# Recognition of 60S ribosomal protein L22-like 1 by a helical minibinder

The binder covers a mixed surface on 60S ribosomal protein L22-like 1, from Amniota. Acidic residues on a short helix lie beside aromatic and aliphatic side chains from a strand and neighbouring loops.

Target sequence: MAPQKDRKSKKSTWKFCLDLTHPVEDGILDSGNFEQFLKEKVKVNGKTGNLGNTVHIERLKNKITVTSEKQFSKRYLKYLTKKYLKKNNLRDWLRVVASDKETYELRYFQISQDEEGSESEE

Starting binder, 73 residues: GEYEEEEEEYERELEEALRREDLEEVLEVYRKYKKFSRKFFLRVLRRVVRSSEEPRPVKALGIKVELAIEKEQ

Predicted starting complex, target first:
């Protein structure tokens, strides 16, 4: 007897990376502090502090990897990253740039760099 | 006036300290001329930090200084 339920085509794992290399090397961002912020702020079933076995957040060197067994969008990770930057007064100095399909990178704000069309969010 | 000459010297000292990447020197410049305007200091600092011509270590120092000043009152 196989206890198989009907299945949807989307039961997979979502995995995204935050590359924090430059600001961490330059001493303006603490990757361990950011990792802890993500662990506290990611919502599962509408609740924070509810990661359980559903969302795994891991830091290796200057990169953070978020792996989820439930649907988890890259845009949601960007939102949380921007929130962290604002809380730490870094929003004016660092931009969250999609460097890869599954990766965001933190880059210094510069006049000619604009993959997101930054419109000064004050 | 005499304040114009001090402002020019202040800007020069601040930019030189930032380019030497010396946090203590930048803070000394800030304290030496603090009575002119904190707003003026931060404006100069931000101009340097956001310049595409400045290297990352100079930008990072500028950011660290701004964060330190924001913690002081």
């Amino acid at each position: 007897m196989a206890p198989q339920k009907d299945r949807k085509s989307k039961k997979s794992t979502w995995k995204f990376c935050l590359d924090l290399t430059h600001p961490v090397e330059d001493g303006i961002l603490d990757s361990g502090n950011f990792e802890q912020f993500l662990k506290e702020k990611v919502k599962v079933n509408g609740k924070t502090g509810n990661l359980g076995n559903t969302v795994h957040i891991e830091r290796l060197k200057n990169k953070i990897t978020v792996t989820s067994e439930k649907q988890f969008s890259k845009r949601y990770l960007k939102y949380l990253t921007k929130k962290y930057l604002k809380k730490n007064n870094l929003r004016d100095w660092l931009r969250v740039v999609a460097s890869d399909k599954e990766t965001y990178e933190l880059r210094y704000f510069q006049i000619s760099q604009d993959e997101e069309g930054s419109e000064s969010e004050e | 006036g005499e304040y114009e000459e001090e402002e020019e010297e202040y800007e020069r000292e601040l930019e030189e300290a930032l380019r030497r990447e010396d946090l203590e020197e930048v803070l000394e410049v800030y304290r030496k001329y603090k009575k002119f305007s904190r707003k003026f200091f931060l404006r100069v600092l931000r101009r340097v930090v956001r310049s595409s011509e400045e290297p990352r270590p100079v930008k990072a120092l500028g950011i660290k200084v701004e964060l330190a000043i924001e913690k002081e009152q």

All structures and binding outcomes here come from computation, not experiment.

The starting binder meets the target through helices 3 and 4. One part of the site holds the target's His22, Glu25, Asp26 and Ile28, and another its Asp92, Trp93, Tyr108 and Phe109. Every substitution is in the binder. Each variant is built on the best design so far, compared with it, and set aside unless stated otherwise.

## 1. Ser51Pro

Ser51Pro decreases the binder's predicted affinity. Ser51, in the loop after helix 3, has no lasting contact with the target, yet the variant cannot be placed with confidence. Proline restricts the backbone and may distort the link between the two binding helices.

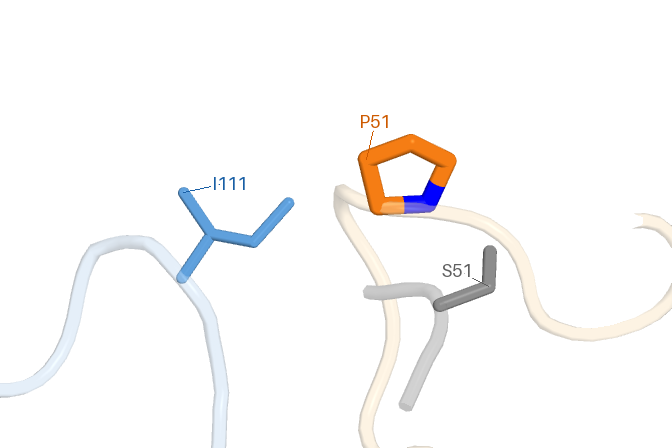
Ser51Pro laid onto the earlier design's pose near Ile111, with the old side chain gray, the new one orange and target residues blue. These views use one predicted model apiece and draw its polar contacts as dashes; the text goes by what most predictions agree on, which may be fewer bonds.

## 2. Glu70Asn and Lys71Ala

For Glu70Asn with Lys71Ala, the computed verdict is neutral. Neither of these positions late in helix 4 engages the target, before or after. Elsewhere, the binder's Arg46 comes to rest against the target's Asp92, without evident benefit.

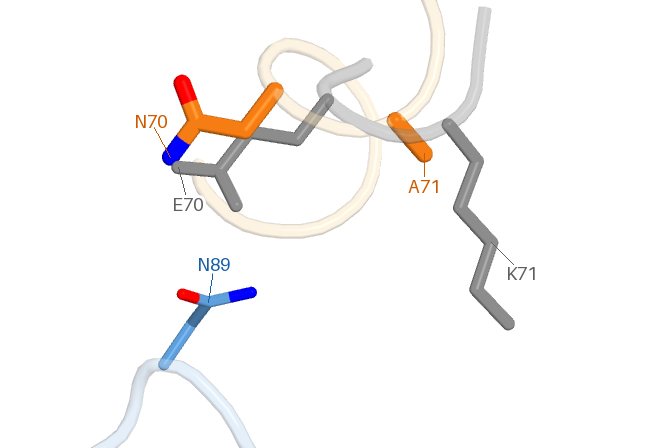
Glu70Asn and Lys71Ala, with the target's Asn89.

## 3. Arg46Lys, Arg56Glu and Leu67His

Following Arg46Lys, Arg56Glu and Leu67His, the target is expected to be bound less well. Originally, Arg46 in helix 3 lies against the target's Trp93, and Leu67 in helix 4 against its Asn89. Arg56, also in helix 4, forms salt bridges with the target's Glu25 and Asp26 and touches His22 and Tyr108. The variant has no reliable pose. Placing glutamate beside two carboxylates is a likely cause, though it is not tested alone.

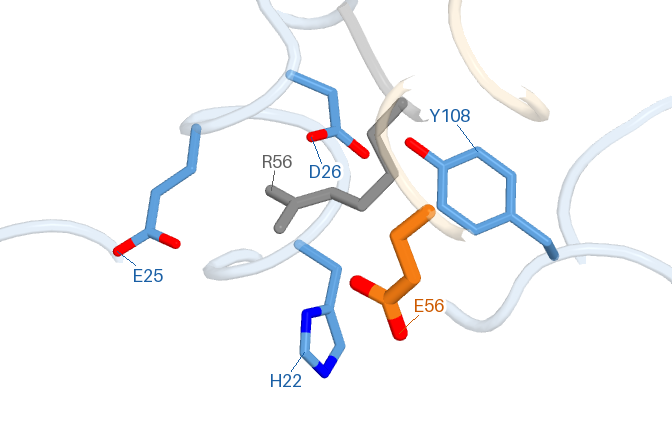
Arg56Glu, with the target's His22, Glu25, Asp26 and Tyr108.

## 4. Glu70Asn

Modelling suggests that with Glu70Asn alone the binder keeps about the same affinity. Neither side chain holds a contact with the target, so the charge at this end of helix 4 appears to matter little.

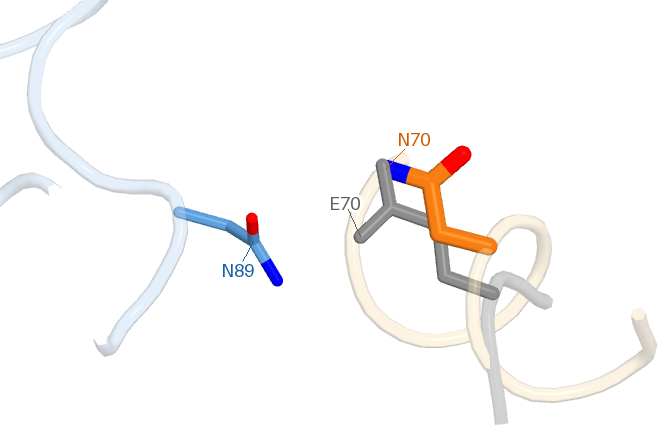
Glu70Asn, with the target's Asn89.

## 5. Ser52Gln, Ala60Tyr and Leu67Thr

With Ser52Gln, Ala60Tyr and Leu67Thr, predicted binding gets worse. Beforehand, Ser52 in the loop grazes the target's Gln110, while Ala60 and Leu67 in helix 4 meet its Asp26 and Asn89. No dependable arrangement emerges afterward. A tyrosine ring may not fit where a methyl group sat, but the three effects cannot be separated.

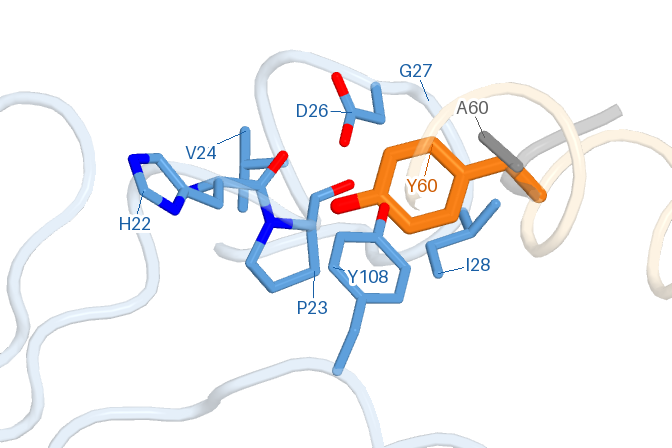
Ala60Tyr laid onto the earlier design's pose, with target residues including His22, Asp26, Ile28 and Tyr108.

## 6. Glu8Arg and Ile63Val

Together, Glu8Arg and Ile63Val increase the binder's predicted affinity. Position 8, in helix 1, stays out of the interface. In helix 4, Ile63 touches the target's Ile28, Trp93 and Tyr108, and the shorter valine keeps only Ile28 and Trp93.

Other contacts shift. The binder's Leu45 reaches Trp93 and its Arg46 meets Asp92, although its Glu66 also approaches that like charge. Its Lys64 leaves the target's Gly27, and its Leu67 loosens from Asn89. Valine may let the helices settle differently, but Arg8 could also contribute. Both substitutions are carried forward.

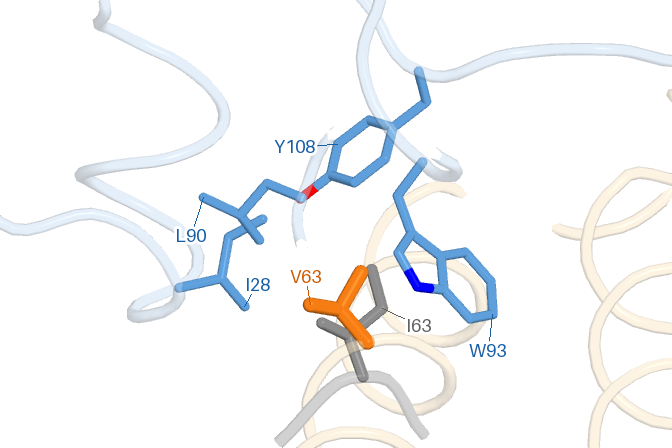
Ile63Val, with the target's Ile28, Leu90, Trp93 and Tyr108.

## 7. Arg56Tyr

The computed verdict on Arg56Tyr is a large loss. From helix 4, Arg56 hydrogen-bonds to the target's His22, lies against Tyr108 and pairs with both Glu25 and Asp26. With tyrosine, the model finds no convincing placement. An uncharged ring cannot replace those salt bridges, so this single substitution suggests that the arginine anchors the binder.

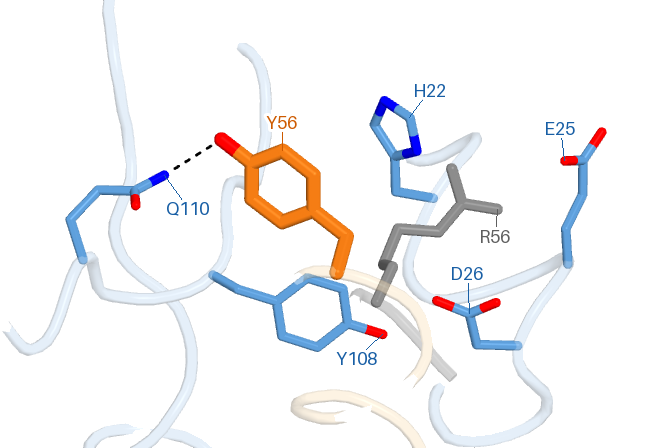
Arg56Tyr, with the target's His22, Glu25, Asp26, Tyr108 and Gln110.

## 8. Leu45Arg, Arg46Asn and Ala60Pro

After Leu45Arg, Arg46Asn and Ala60Pro, the target is predicted to be bound far less well. Leu45 and Arg46 in helix 3 both lean on the target's Trp93, with Arg46 also forming a salt bridge to Asp92. Ala60 rests against the target's Asp26. The variant's position is uncertain. Lost hydrophobic contact, a lost ion pair and a proline within helix 4 could each be responsible.

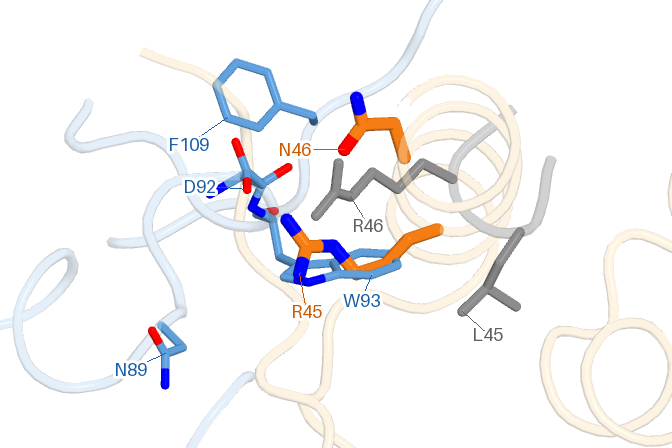
Arg46Asn and Leu45Arg laid onto the earlier design's pose, with the target's Asn89, Asp92, Trp93 and Phe109.

## 9. Arg46Asn, Arg50Lys and Gly62Pro

Modelling suggests that Arg46Asn, Arg50Lys and Gly62Pro cost the binder much of its affinity. Asparagine again removes the charge that pairs with the target's Asp92. Arg50, also in helix 3, touches the target's Phe109 and Ile111 and hydrogen-bonds to the backbones of Asp92 and Ile111. Gly62 only brushes the target's Trp93, but proline there may bend helix 4. With no trustworthy pose for the variant, the cause remains open.

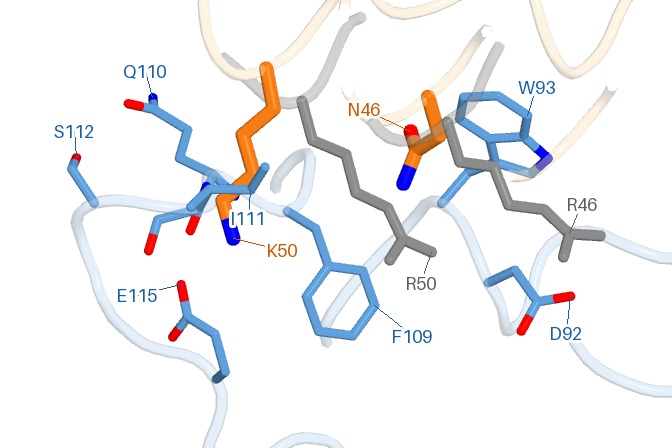
Arg46Asn and Arg50Lys laid onto the earlier design's pose, with target residues including Asp92, Trp93, Phe109 and Ile111.

## 10. Leu67Gln

With Leu67Gln, predicted binding gets better. Leu67 in helix 4 now only skims the target's Asn88 and Asn89, whereas glutamine hydrogen-bonds to the backbone of its Ile28. A long, neutral amide plausibly suits this polar rim better than a hydrocarbon does. Gln67 is carried forward.

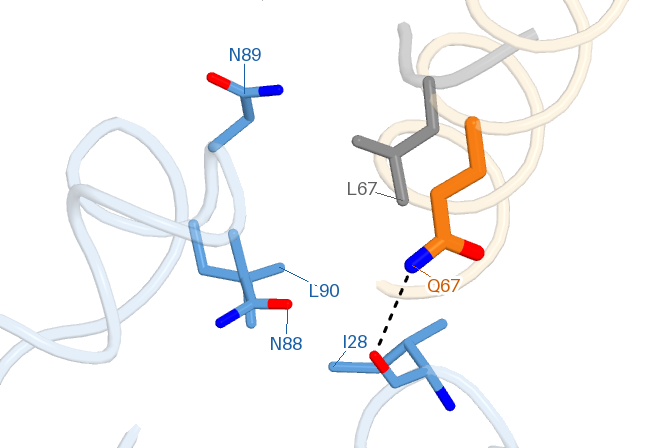
Leu67Gln, with the target's Ile28, Asn88, Asn89 and Leu90.

## 11. Leu42Lys

Leu42Lys lowers the binder's predicted affinity. Neither residue at this helix 3 position makes a persistent contact with the target, so the contacts do not explain the result. Leucine may support the binder's own packing.

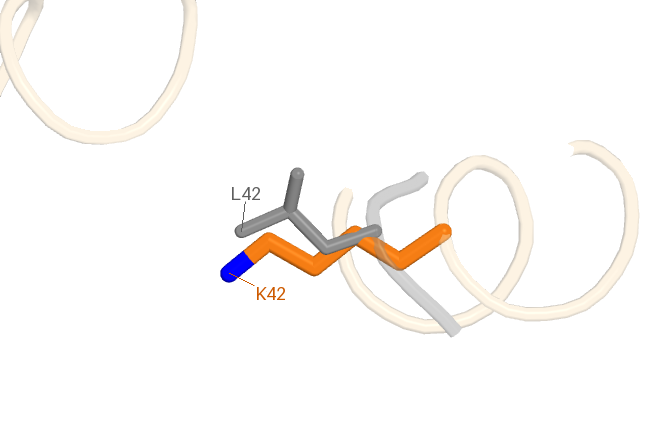
Leu42Lys, with no target residue close enough to be drawn.

## 12. Arg46Glu, Ser51Trp and Lys64Asn

For Arg46Glu, Ser51Trp and Lys64Asn, the computed verdict is a large loss. Glutamate reverses the helix 3 charge facing the target's Asp92, and tryptophan adds bulk where the loop lightly touches its Ile111. Asparagine shortens Lys64 in helix 4, which hydrogen-bonds to the backbone of the target's Asp26 and lies along Ile28. No credible pose results, and any of the three may contribute.

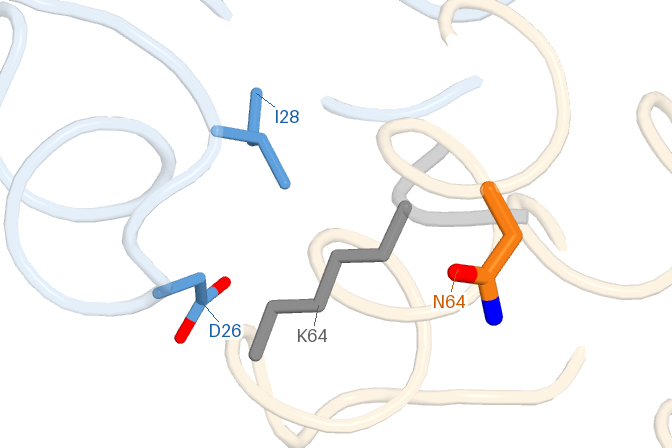
Lys64Asn laid onto the earlier design's pose, with the target's Asp26 and Ile28.

## 13. Arg43Ser and Arg56Asn

Following Arg43Ser and Arg56Asn, the target is expected to be bound much more weakly. Position 43 in helix 3 is out of contact either way. Asn56 still touches the target's Tyr108 but loses His22 and the salt bridges to Glu25 and Asp26. Although two residues change, the result agrees with glutamate and tyrosine at position 56: this site appears to need a long, positive side chain.

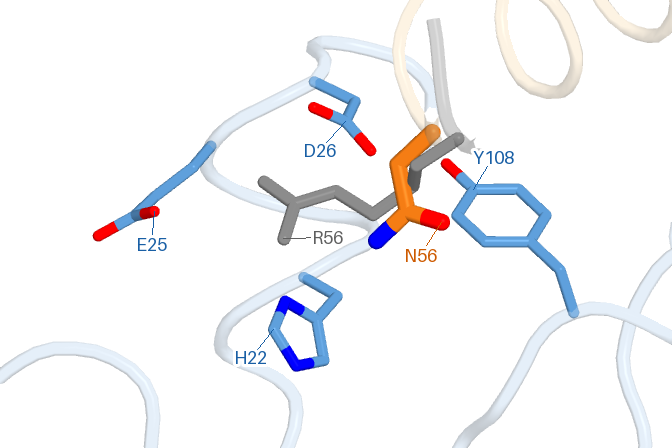
Arg56Asn, with the target's His22, Glu25, Asp26 and Tyr108.

## 14. Gly62Ala

Modelling suggests that the binder loses affinity upon Gly62Ala. Glycine in helix 4 makes glancing contact with the target's Trp93, and alanine keeps no regular contact. The binder's Glu66 loses its hydrogen bond to Trp93, while its Lys64 regains the target's Gly27. Alanine usually stabilizes helices, but here even a methyl group may shift how the helix sits.

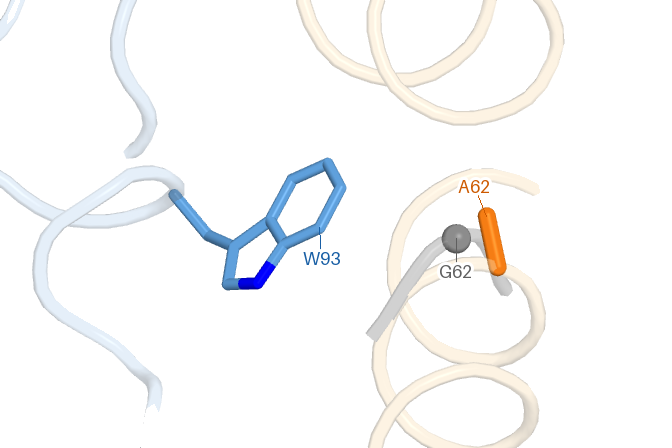
Gly62Ala, with the target's Trp93.

## 15. Arg43Ile, Val63Ile and Lys64Arg

With Arg43Ile, Val63Ile and Lys64Arg, predicted binding gets far worse. Arg43 in helix 3 has no target partner. In helix 4, Val63 touches the target's Ile28 and Trp93, and Lys64 its Ile28 and Asp26 backbone. The variant cannot be positioned reliably. Enlarging both neighbours may crowd Ile28, but the starting design accommodates Ile63, and an effect of Ile43 cannot be excluded.

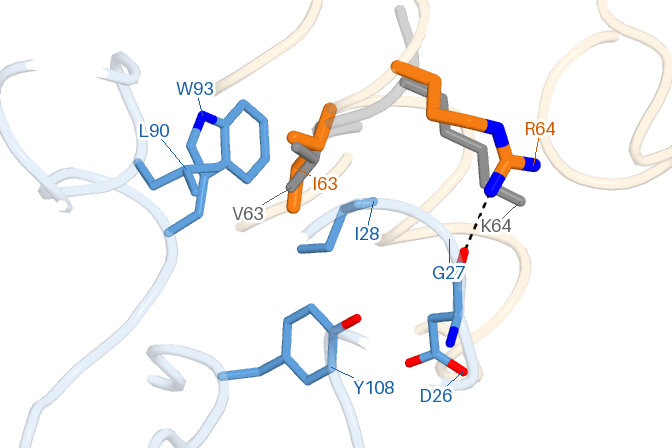
Val63Ile and Lys64Arg, with target residues including Asp26, Ile28, Trp93 and Tyr108.

## 16. Ser37Gly, Arg50Ala and Glu70Asn

Together, Ser37Gly, Arg50Ala and Glu70Asn greatly increase the binder's predicted affinity. Loop position 37 remains out of contact, and position 70 grazes the target's Asn89 before and after. At the end of helix 3, Arg50 by now touches only the target's Phe109. Ala50 meets both Phe109 and Ile111 and makes a main-chain hydrogen bond with Ile111, as Arg50 did in an earlier design. The binder's Ser52 also settles against the target's Gln110.

A small side chain may help the two backbones stay close. Glu70Asn was neutral by itself earlier, but neither Ala50 nor Gly37 is tested alone. All three are carried forward.

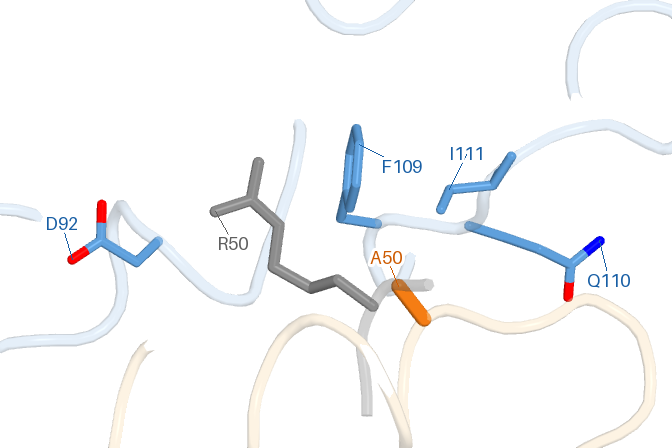
Arg50Ala, with the target's Asp92, Phe109, Gln110 and Ile111.

## 17. Arg38Leu, Lys59Met and Glu66Gln

The computed verdict on Arg38Leu, Lys59Met and Glu66Gln is a large loss. Position 38 in helix 3 stays clear of the target. In helix 4, Lys59 touches the target's Tyr108 and Gln110, while methionine touches Trp93, Tyr108 and Phe109. Gln66 keeps glutamate's hydrogen bond to Trp93 and adds one to the target's Asn89 backbone. The binder's Leu42 reaches Trp93, and its Gln67 recovers the bond to Ile28, which had lapsed.

However, the binder's Arg46 loses both Trp93 and its salt bridge to Asp92. That may outweigh the new contacts, though no single substitution can be blamed.

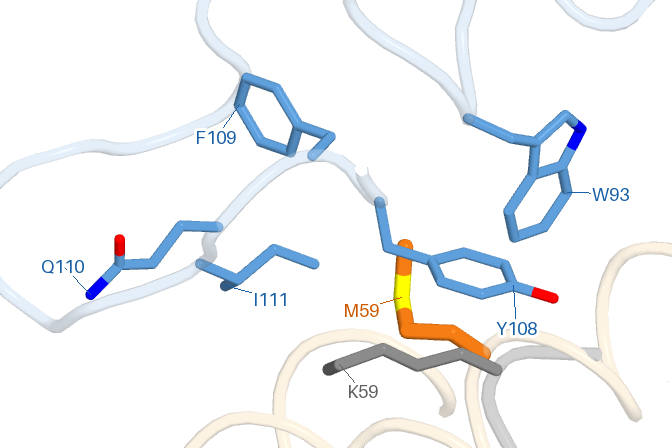
Lys59Met, with the target's Trp93, Tyr108, Phe109, Gln110 and Ile111.

## 18. Leu42Lys

Following Leu42Lys in this later design, the target is predicted to be bound far less well. Unlike leucine, Lys42 reaches from helix 3 to form a salt bridge with the target's Asp92, while the binder's Arg46 loses Asp92 and Trp93. The binder's Lys59 and Gln67 gain hydrogen bonds to the target backbone at Phe109 and Ile28, respectively.

Displacing Arg46 may deepen the loss. Since this lysine was also unfavourable without touching the target, disturbed packing within the binder could be the shared cause.

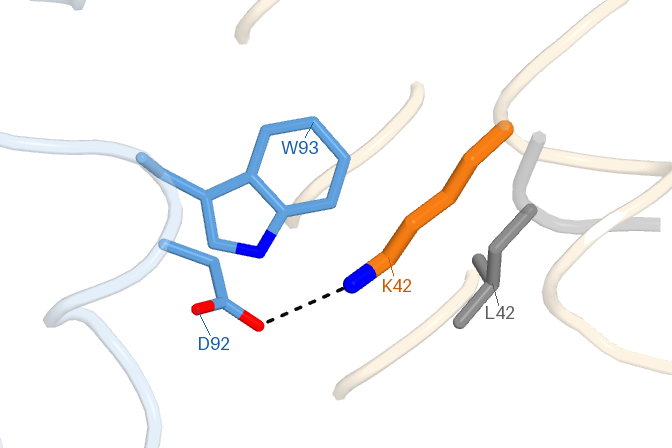
Leu42Lys, with the old binder laid onto the new pose beside the target's Asp92 and Trp93.

## The resulting design

Variant 16 is the best overall, with a confidently modelled interface and far better predicted binding than the start. It carries Glu8Arg, Ser37Gly, Arg50Ala, Ile63Val, Leu67Gln and Glu70Asn.

Final sequence: GEYEEEEREYERELEEALRREDLEEVLEVYRKYKKFGRKFFLRVLRRVVASSEEPRPVKALGVKVEQAINKEQ

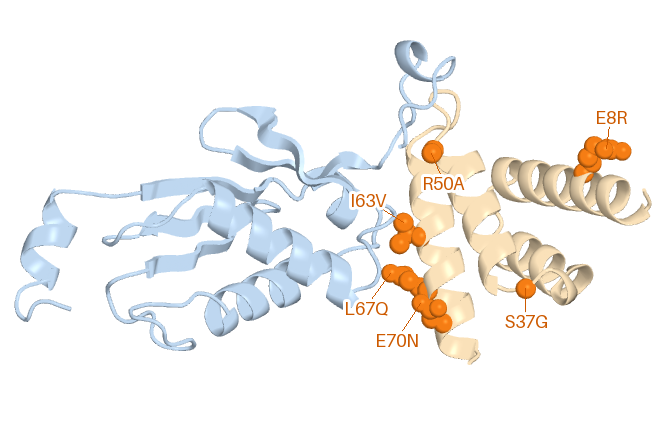
The final complex, with the target pale blue, the binder pale orange and side chains that differ from the start as orange spheres.

## What this target wants from a binder

The predictions favor an arginine at each of two acidic sites: binder Arg56 at the target's Glu25, Asp26 and His22, and binder Arg46 at its Asp92 and Trp93. They also favor surrounding that tryptophan with the binder's hydrophobic Leu45, Val49 and Val63, with Glu66 supplying a hydrogen bond. The long side chains of the binder's Lys59 and Lys64 cover the target's Tyr108 and Ile28, respectively.

Small residues appear to suit close approaches: binder Ala50 at the target's Phe109 and Ile111, Ala60 at Asp26, and Gly62 near Trp93. Of these, only position 62 is tested alone. Glutamine is favored over leucine at binder position 67, although its hydrogen bond is absent from the final model.

The predictions disfavor replacing Arg56, putting proline at position 51 or lysine at position 42, and enlarging Gly62. They also caution against adding contacts at the expense of Arg46, since every variant that replaces or displaces it fares worse.